# Mutating a nanobody against an HTH-type transcriptional regulator from Bacillales

Target: MKREGIGELDLELTPRMQLQRRMIDAIAQTMDLYGANYSFGQLYGIMFFEDRPMTLEEMKHMMSMSKSNMSYGVRSLISSGMVTKLTEKQDRKDLYMAETDFFRAFRSFFTMKLQREIDVMNEALEHVLPGLQELLEEAELSEDERERCLIDYAKIQHAVEFYQSLQQFVDELRVGDILPYKGGA

Starting nanobody, numbered sequentially: QVQLVESGGGSVQPGESLRLSCQASGRGYRILGIAWYRQAPGKQRELVARITPYGIINYGDSAWGRFTISRDNTRNTVYLQMTSLNVEDTAVYYCNGIAAPLSNYALIDDYWGRGTQVTVSS

Structure prediction before any mutation:
């Protein structure tokens, strides 16, 4: 027979929760490595193990964060596909839930992060490459400066090739050609 | 019902250490955090330290570097270890719990212990 609350010690961090904390920290550290705020990764990790709808107020207290910081963090996790806002409410308060399938959650997260990198780099490349070409065509460019521009041009062309390849990788990741479901058919 | 019981207060000399304990219980409740607050005569109550269910810790400015919050899983107890005490640490120390009923996590409320006196004097 199972009683309500028996397996849930009010304050005690059980051995199971200590292990959960280790994974929560690892998730946060990994997401921080890829440019997400460490605390928002902790929030995702906590929601992952809670595995139930949560209100913003509840999350705020569990994270010991301000209301505005918590609201920003939840929006960031939603935009990366790690958290979903549910259509149902509890006592007129919005409910949120973590995506618990790592293949879906981290595919969404990585494609968003990598696409941002590609977009930032491509915008810079779109200005720098033609700018170097224009410099190389100037009659008053010194021989030494011309040689340096040619070296830079080769470096920039190398970067263009890399980000084209990275865009293809992201496109394949986004559609599930990489990290597909492993159910064997 | 959430119940918070503080202990470990007392009188000490400057430079000494003291450990406060808060035993928390809350059958039918999810505890979202346990904190130590303090209130010196004539001053506002201020956060000293907070620990959440997954062990996220936050310290108030006055506690930074000198006080440590921790928990004992076997005793349902949260500790505040205070070191290098000075007269400005003289206050009533309160245990605070933020909790919601297991039946409705949206009904979050504060719960307070009675407090324990800490006096630092030579």
């Amino acid at each position: 027979m199972k009683r309500e609350g028996i397996g849930e010690l009010d304050l005690e961090l059980t051995p199971r929760m200590q292990l959960q904390r280790r994974m929560i920290d690892a998730i946060a550290q990994t997401m921080d490595l890829y440019g997400a705020n460490y605390s928002f990764g902790q929030l995702y990790g906590i929601m992952f193990f809670e595995d139930r709808p949560m209100t913003l107020e509840e999350m705020k207290h569990m994270m010991s964060m301000s209301k505005s910081n918590m609201s920003y963090g939840v929006r960031s996790l939603i935009s990366s596909g790690m958290v979903t806002k549910l259509t149902e409410k509890q006592d007129r308060k919005d409910l949120y839930m973590a995506e618990t399938d790592f293949f879906r959650a981290f595919r969404s997260f990585f494609t968003m992060k990598l696409q941002r990198e590609i977009d930032v780099m491509n915008e810079a490349l779109e200005h720098v490459l033609p700018g170097l070409q224009e410099l190389l065509e100037e009659a008053e460019l010194s021989e030494d400066e011309r040689e340096r521009c040619l070296i830079d041009y080769a470096k920039i062309q190398h970067a263009v090739e890399f980000y084209q390849s990275l865009q293809q990788f992201v496109d394949e990741l986004r559609v599930g050609d990489i990290l597909p479901y492993k159910g064997g058919a | 019902q959430v119940q918070l019981v503080e202990s470990g207060g007392g009188s000490v000399q400057p430079g000494e250490s003291l450990r406060l304990s808060c035993q928390a219980s809350g059958r039918g409740y999810r505890i979202l955090g346990i904190a130590w607050y303090r209130q010196a005569p004539g001053k506002q109550r201020e956060l000293v330290a907070r620990i959440t269910p997954y062990g996220i810790i936050n310290y108030g400015d006055s506690a930074w570097g000198r006080f440590t919050i921790s928990r004992d899983n076997t005793r349902n107890t949260v500790y505040l270890q205070m070191t290098s005490l000075n007269v400005e640490d003289t206050a009533v120390y309160y245990c605070n719990g933020i909790a919601a009923p297991l039946s409705n996590y949206a009904l979050i409320d504060d719960y307070w212990g009675r407090g324990t006196q800490v006096t630092v004097s030579s």

All structures and binding outcomes here are computer predictions, not measurements.

## Trial 1: Y105D and A106Q

In CDR3, Y to D at position 105 replaces a ring lying against target R52 and E58, while A to Q at position 106 enlarges a residue touching target Q90 and K93.

According to the structural model, the pair greatly decreases binding and is dropped. No reliable pose emerges, but an acid beside target E58 may be repelled.

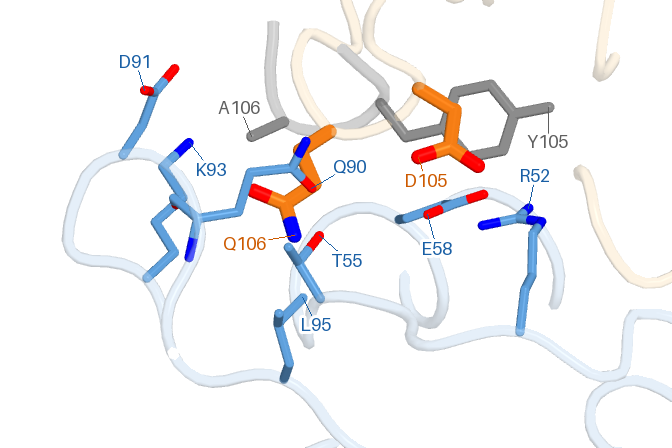
Y105D and A106Q overlaid on the earlier pose near target R52, E58 and Q90, with old side chains gray, new ones orange and target residues blue. Here and below, any dashes link polar atoms that lie close in one sampled model; a bond that most other predictions lack is treated as absent in the text.

## Trial 2: L32Y

L to Y at position 32 changes a CDR1 residue resting against target E58, H61 and M62.

This variant is a stronger predicted binder and becomes the best design so far. Y32 still touches target M62 and now hydrogen-bonds to E58, probably gaining from a polar tip that leucine lacks.

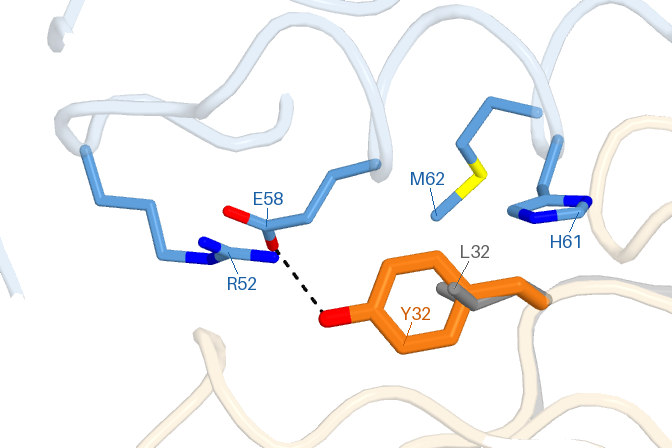
L32Y beside target E58, H61 and M62.

## Trial 3: R30H, I56Y and I108Y

R to H at position 30 removes CDR1's salt bridge to target E50. I to Y at positions 56 (CDR2) and 108 (CDR3) alters contacts with target M63 and with E57, E58 and H61, respectively.

I expect these mutations to weaken binding greatly, so they are discarded. The pose is uncertain, and either lost charge or added bulk could be responsible.

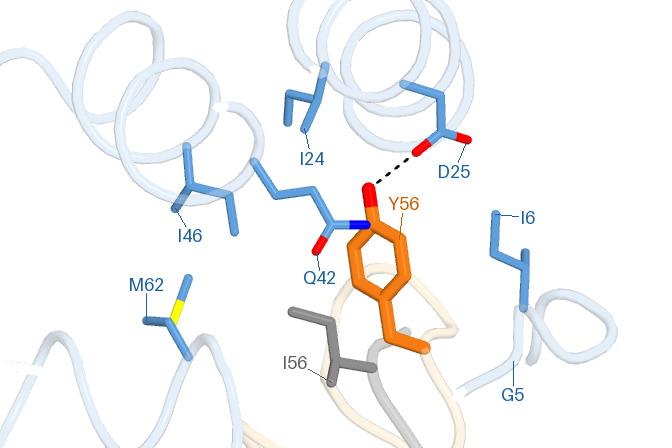
I56Y with target I24, Q42, I46 and M62.

## Trial 4: R30H and P53V

R to H at position 30 now accompanies P to V at position 53, where the CDR2 proline touches target M62.

The model predicts decreased binding, and neither is kept. H30 only grazes target M62 and V53 only brushes M17, while binder Y54 loses its packing against target E50. The missing salt bridge is a plausible cause.

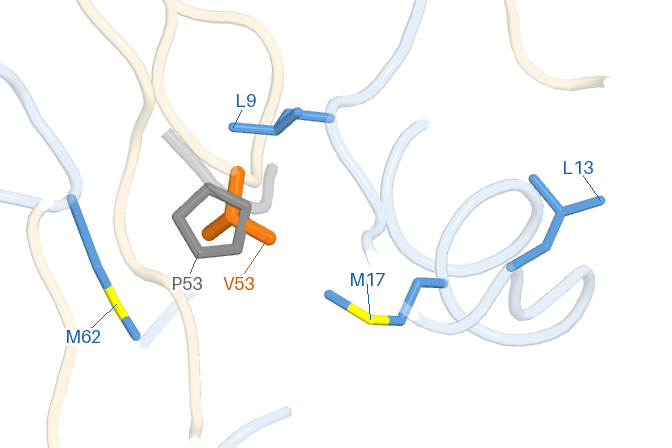
P53V near target M17 and M62.

## Trial 5: Y32G, Y54V and N104S

Y to G at position 32 removes the ring at target E58 and M62. Y to V at position 54 shrinks a CDR2 residue nestled among target M17, I24, I46 and M62 and hydrogen-bonded to E50. N to S at position 104 shortens CDR3's hydrogen-bonding partner for target Q90 and D91.

The variant is a far weaker predicted binder and is set aside. It has no dependable pose, perhaps because so much contact surface disappears together.

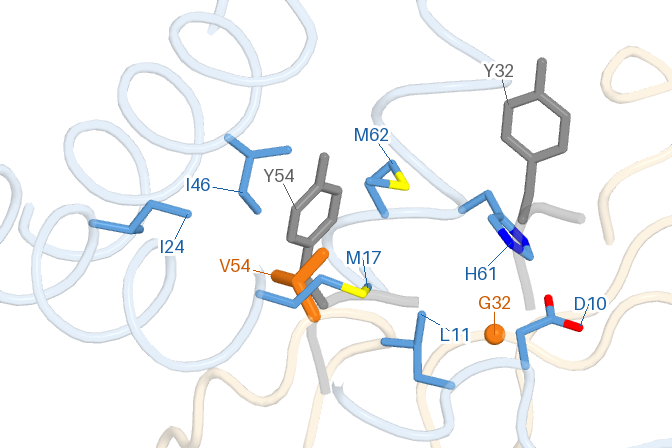
Y54V and Y32G with target M17, I24, I46 and M62.

## Trial 6: T52S and P53Y

T to S at position 52 and P to Y at position 53 change CDR2 neighbors that both touch target M62, with T52 hydrogen-bonding to its backbone.

My prediction is weaker binding, so both are dropped. S52 preserves the threonine's contacts, but Y53 lies against target D10 and M17 instead, suggesting that the ring fits poorly in the proline's place.

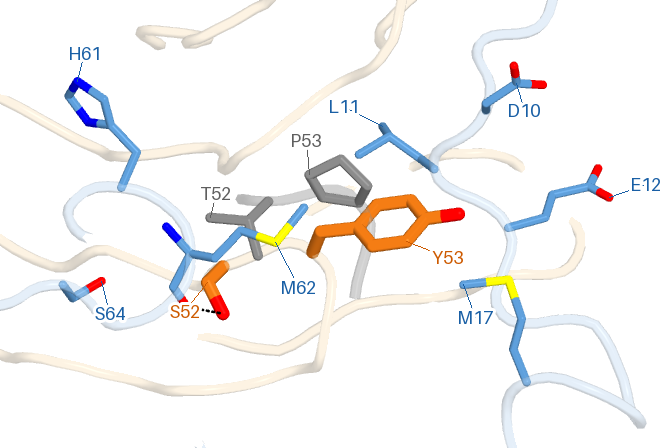
P53Y and T52S near target D10, M17 and M62.

## Trial 7: G55V and I57K

In CDR2, G to V at position 55 changes a residue whose backbone hydrogen-bonds to target R21. I to K at position 57 charges a residue with no lasting target contact.

In the model, the pair increases binding and joins the best design so far. The pose shifts: V55 settles against target E12 and L13, K57 forms a salt bridge with E12, and framework R71 hydrogen-bonds with that glutamate. Engaging this target loop probably outweighs the lost R21 bond.

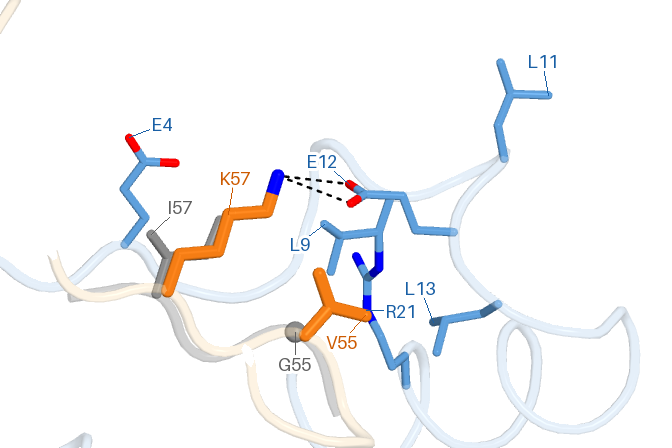
G55V and I57K near target E12, L13 and R21.

## Trial 8: V55M

V to M at position 55 lengthens the side chain touching target E12 and L13.

Compared with the best design so far, this is a weaker predicted binder, so valine stays. M55 reaches target L13 and R21, the pose moves, and binder K57 loses its bridge to target E12. Valine's compact shape may help position that lysine.

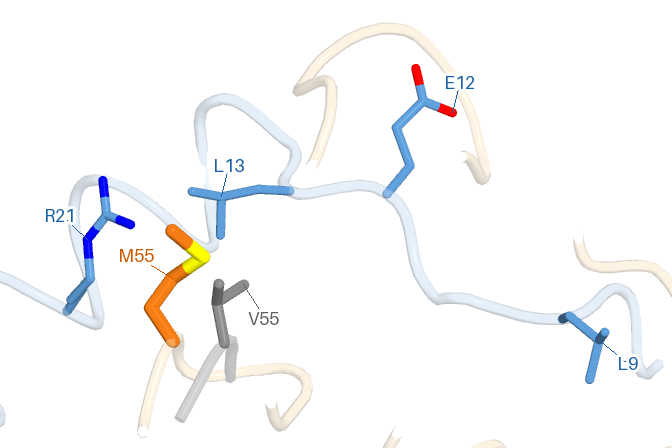
V55M among target E12, L13 and R21.

## Trial 9: R30W, I56H and Y59E

R to W at position 30 removes the bridge to target E50, and I to H at position 56 alters the contact with target M63. Y to E at position 59 changes a CDR2 residue without a steady partner.

I expect much weaker binding, and none is retained. The model cannot place the nanobody reliably, leaving the cause unresolved.

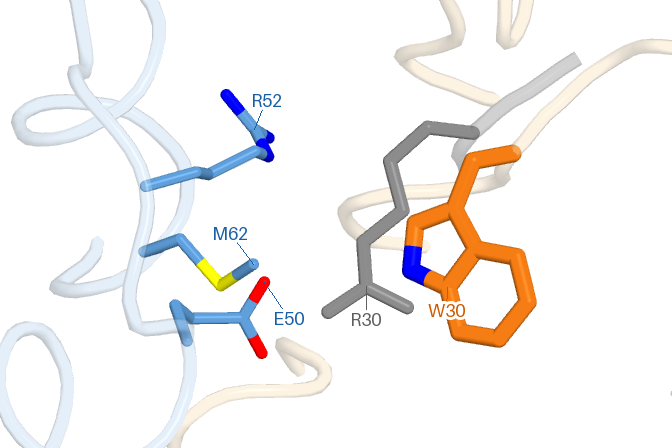
R30W overlaid on the earlier pose near target E50, R52 and M62.

## Trial 10: N58R

N to R at position 58 changes a CDR2 residue that just brushes target S64.

According to the model, binding is essentially unaffected, so asparagine stays. R58 merely skims target M63 and S64, apparently finding no partner for its charge.

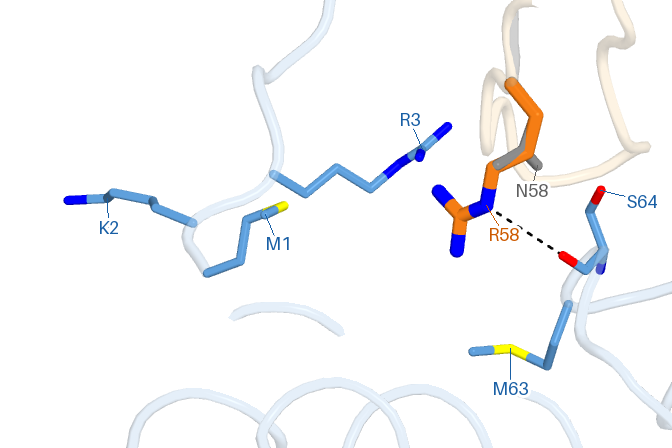
N58R near target R3, M63 and S64.

## Trial 11: N58D, L107R and D110E

N to D at position 58 puts an acid by target S64. In CDR3, L to R at position 107 replaces a faint contact with target D91, and D to E at position 110 lengthens a residue with no steady contact.

The variant is a stronger predicted binder, and all three are carried forward. D58 touches target M1, hydrogen-bonds to S64 and forms a salt bridge with R3. R107 pairs with target D91, while E110 remains unengaged. Complementary charge probably explains the gain, though no single mutation can be credited.

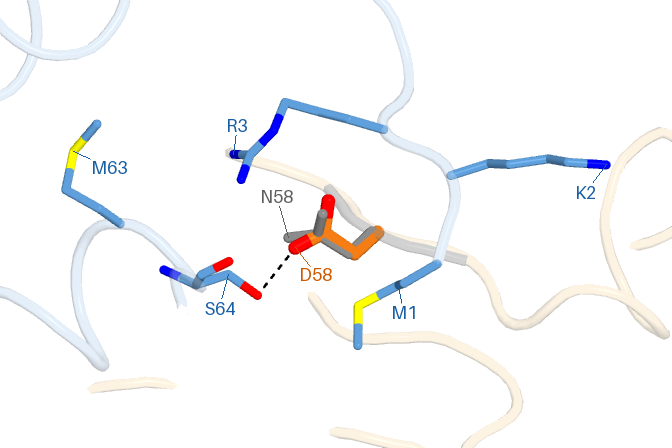
N58D near target M1, R3 and S64.

## Trial 12: K57H, D58E and I108V

K to H at position 57 changes the lysine, which now pairs with target E4 as well as E12. D to E at position 58 lengthens the partner of target R3, and I to V at position 108 trims a residue touching target E57, E58 and H61.

I predict a large loss of binding, so these are discarded. H57 makes no steady contact, binder E58 only grazes target S64, and V108 retains only target E57. The CDR2 salt bridges may need the right reach as well as charge.

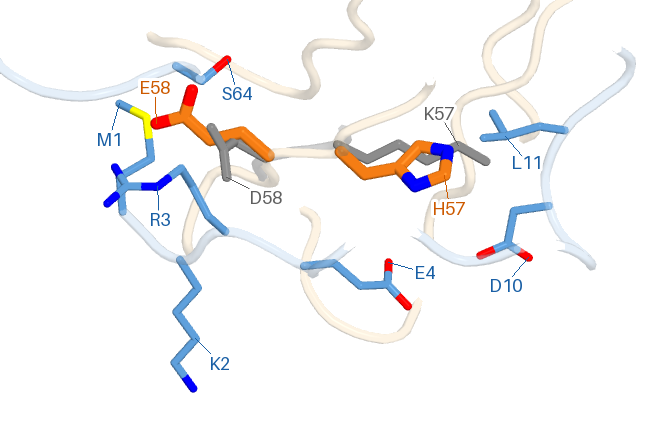
K57H and D58E near target R3, E4 and S64.

## Trial 13: Y32L, V55G and D58N

Y to L at position 32, V to G at position 55 and D to N at position 58 restore starting residues, altering contacts with target E58, L13 and R3, respectively.

The model shows decreased binding, so the reversions are dropped. G55 regains its bond to target R21, but L32 cannot hydrogen-bond to target E58 and N58 loses target R3. These losses probably outweigh the recovered bond.

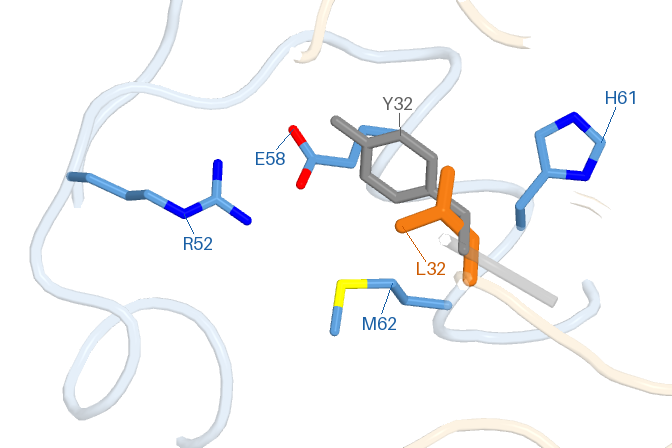
Y32L beside target E58, H61 and M62.

## Trial 14: Y54F and K57N

Y to F at position 54 removes the hydroxyl from the residue hydrogen-bonded to target E50. K to N at position 57 removes the charge facing target E4 and E12.

This variant is predicted to bind far more weakly and is not kept. No trustworthy pose results, and either mutation could be responsible.

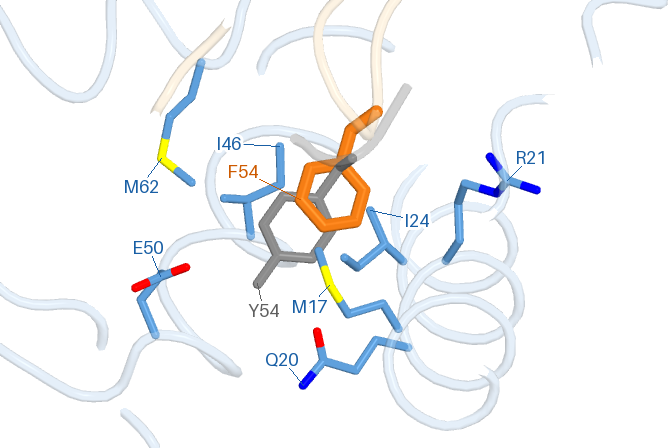
Y54F among target M17, I24, I46, E50 and M62.

## Trial 15: K57Q

K to Q at position 57 alone neutralizes the partner of target E4 and E12.

I expect this to weaken binding greatly, so lysine stays. Q57 has no lasting contact, the pose shifts, and binder R71 loses a hydrogen bond with target E12. Together with the histidine and asparagine variants, this points to a need for positive charge.

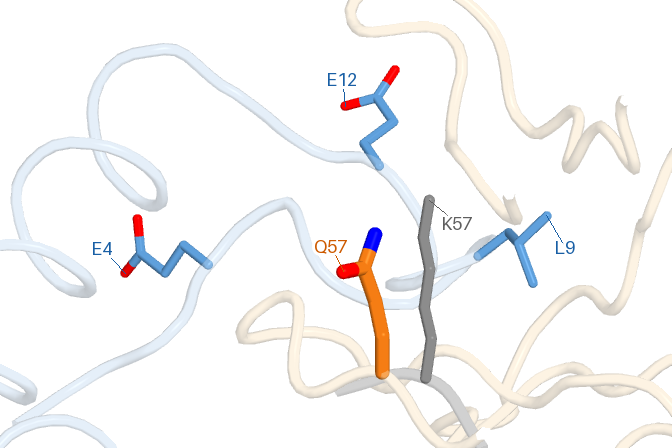
K57Q near target E4 and E12.

## Trial 16: V55T

V to T at position 55 puts a similarly shaped but polar residue beside target E12 and L13.

The model predicts decreased binding, so valine stays. T55 trades those contacts for a backbone bond to target R21, and binder K57 loses target E12. Given the methionine result, the site seems to prefer a side chain both compact and nonpolar.

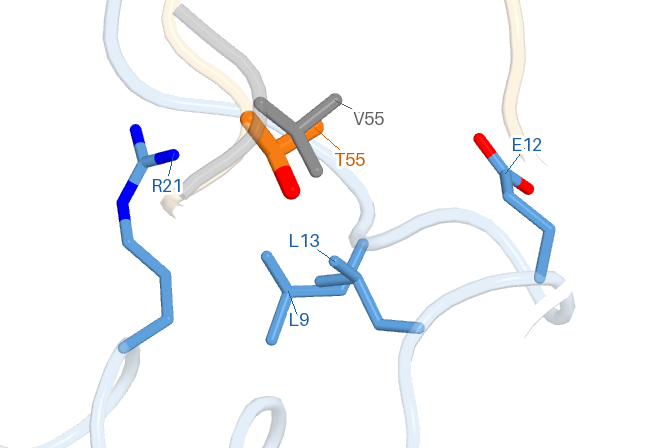
V55T among target E12, L13 and R21.

## Trial 17: V55G and Y105R

V to G at position 55 removes the side chain at target E12 and L13, while Y to R at position 105 replaces the ring against target R52 and E58.

The variant is a weaker predicted binder and is dropped. G55 only skims target R21, binder K57 again loses target E12, and R105 sits against the like-charged target R52. Both lost contact and repulsion could contribute.

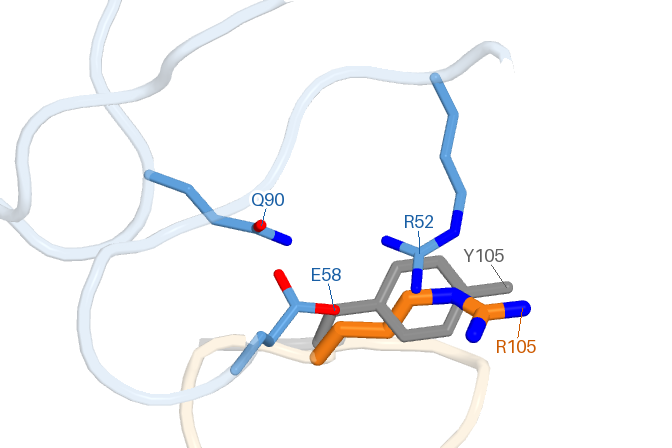
Y105R near target R52, E58 and Q90.

## Trial 18: P53V

P to V at position 53, now alone, changes a contact with target M62.

I expect binding to be about unchanged, and proline stays. V53 maintains the contact. This suggests that R30H caused the loss in trial 4, although the surrounding design has since changed.

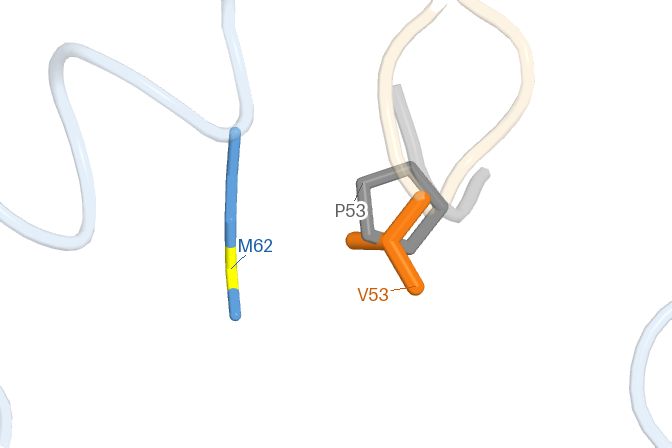
P53V beside target M62.

## What this target wants

The best design overall comes from trial 11 and carries L32Y, G55V, I57K, N58D, L107R and D110E. It is predicted to bind far better than the starting nanobody, with moderate confidence in its interface.

Final design: QVQLVESGGGSVQPGESLRLSCQASGRGYRIYGIAWYRQAPGKQRELVARITPYVIKDYGDSAWGRFTISRDNTRNTVYLQMTSLNVEDTAVYYCNGIAAPLSNYARIDEYWGRGTQVTVSS

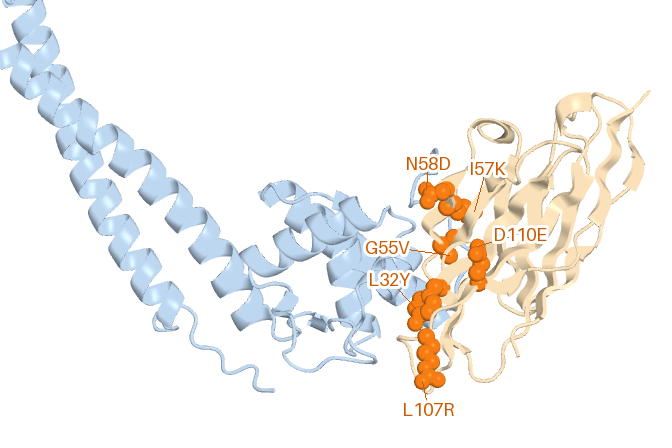
The final complex, with the target pale blue, the binder pale orange and side chains that differ from the start as orange spheres.

The predictions favor a binder centered on CDR2. Binder Y54 fills a hydrophobic patch on the target's helices and hydrogen-bonds to target E50, while T52, P53 and I56 cover target M62 and M63. The clearest preferences are a compact nonpolar residue at position 55, against target L13, and a positive lysine at 57, facing target E4 and E12. Beside them, binder D58 complements target R3.

Around this center, the favored design pairs binder R30 with target E50, binder Y32 with target E58, and binder R107 with target D91, while Y105 and I108 rest against the target's E58 region. Except for Y32, these were tested only in combinations.

The predictions argue against neutralizing position 57 or making position 55 longer or polar. More tentatively, they disfavor replacing R30 or Y54, putting a ring at 53 or 56, or charging position 105.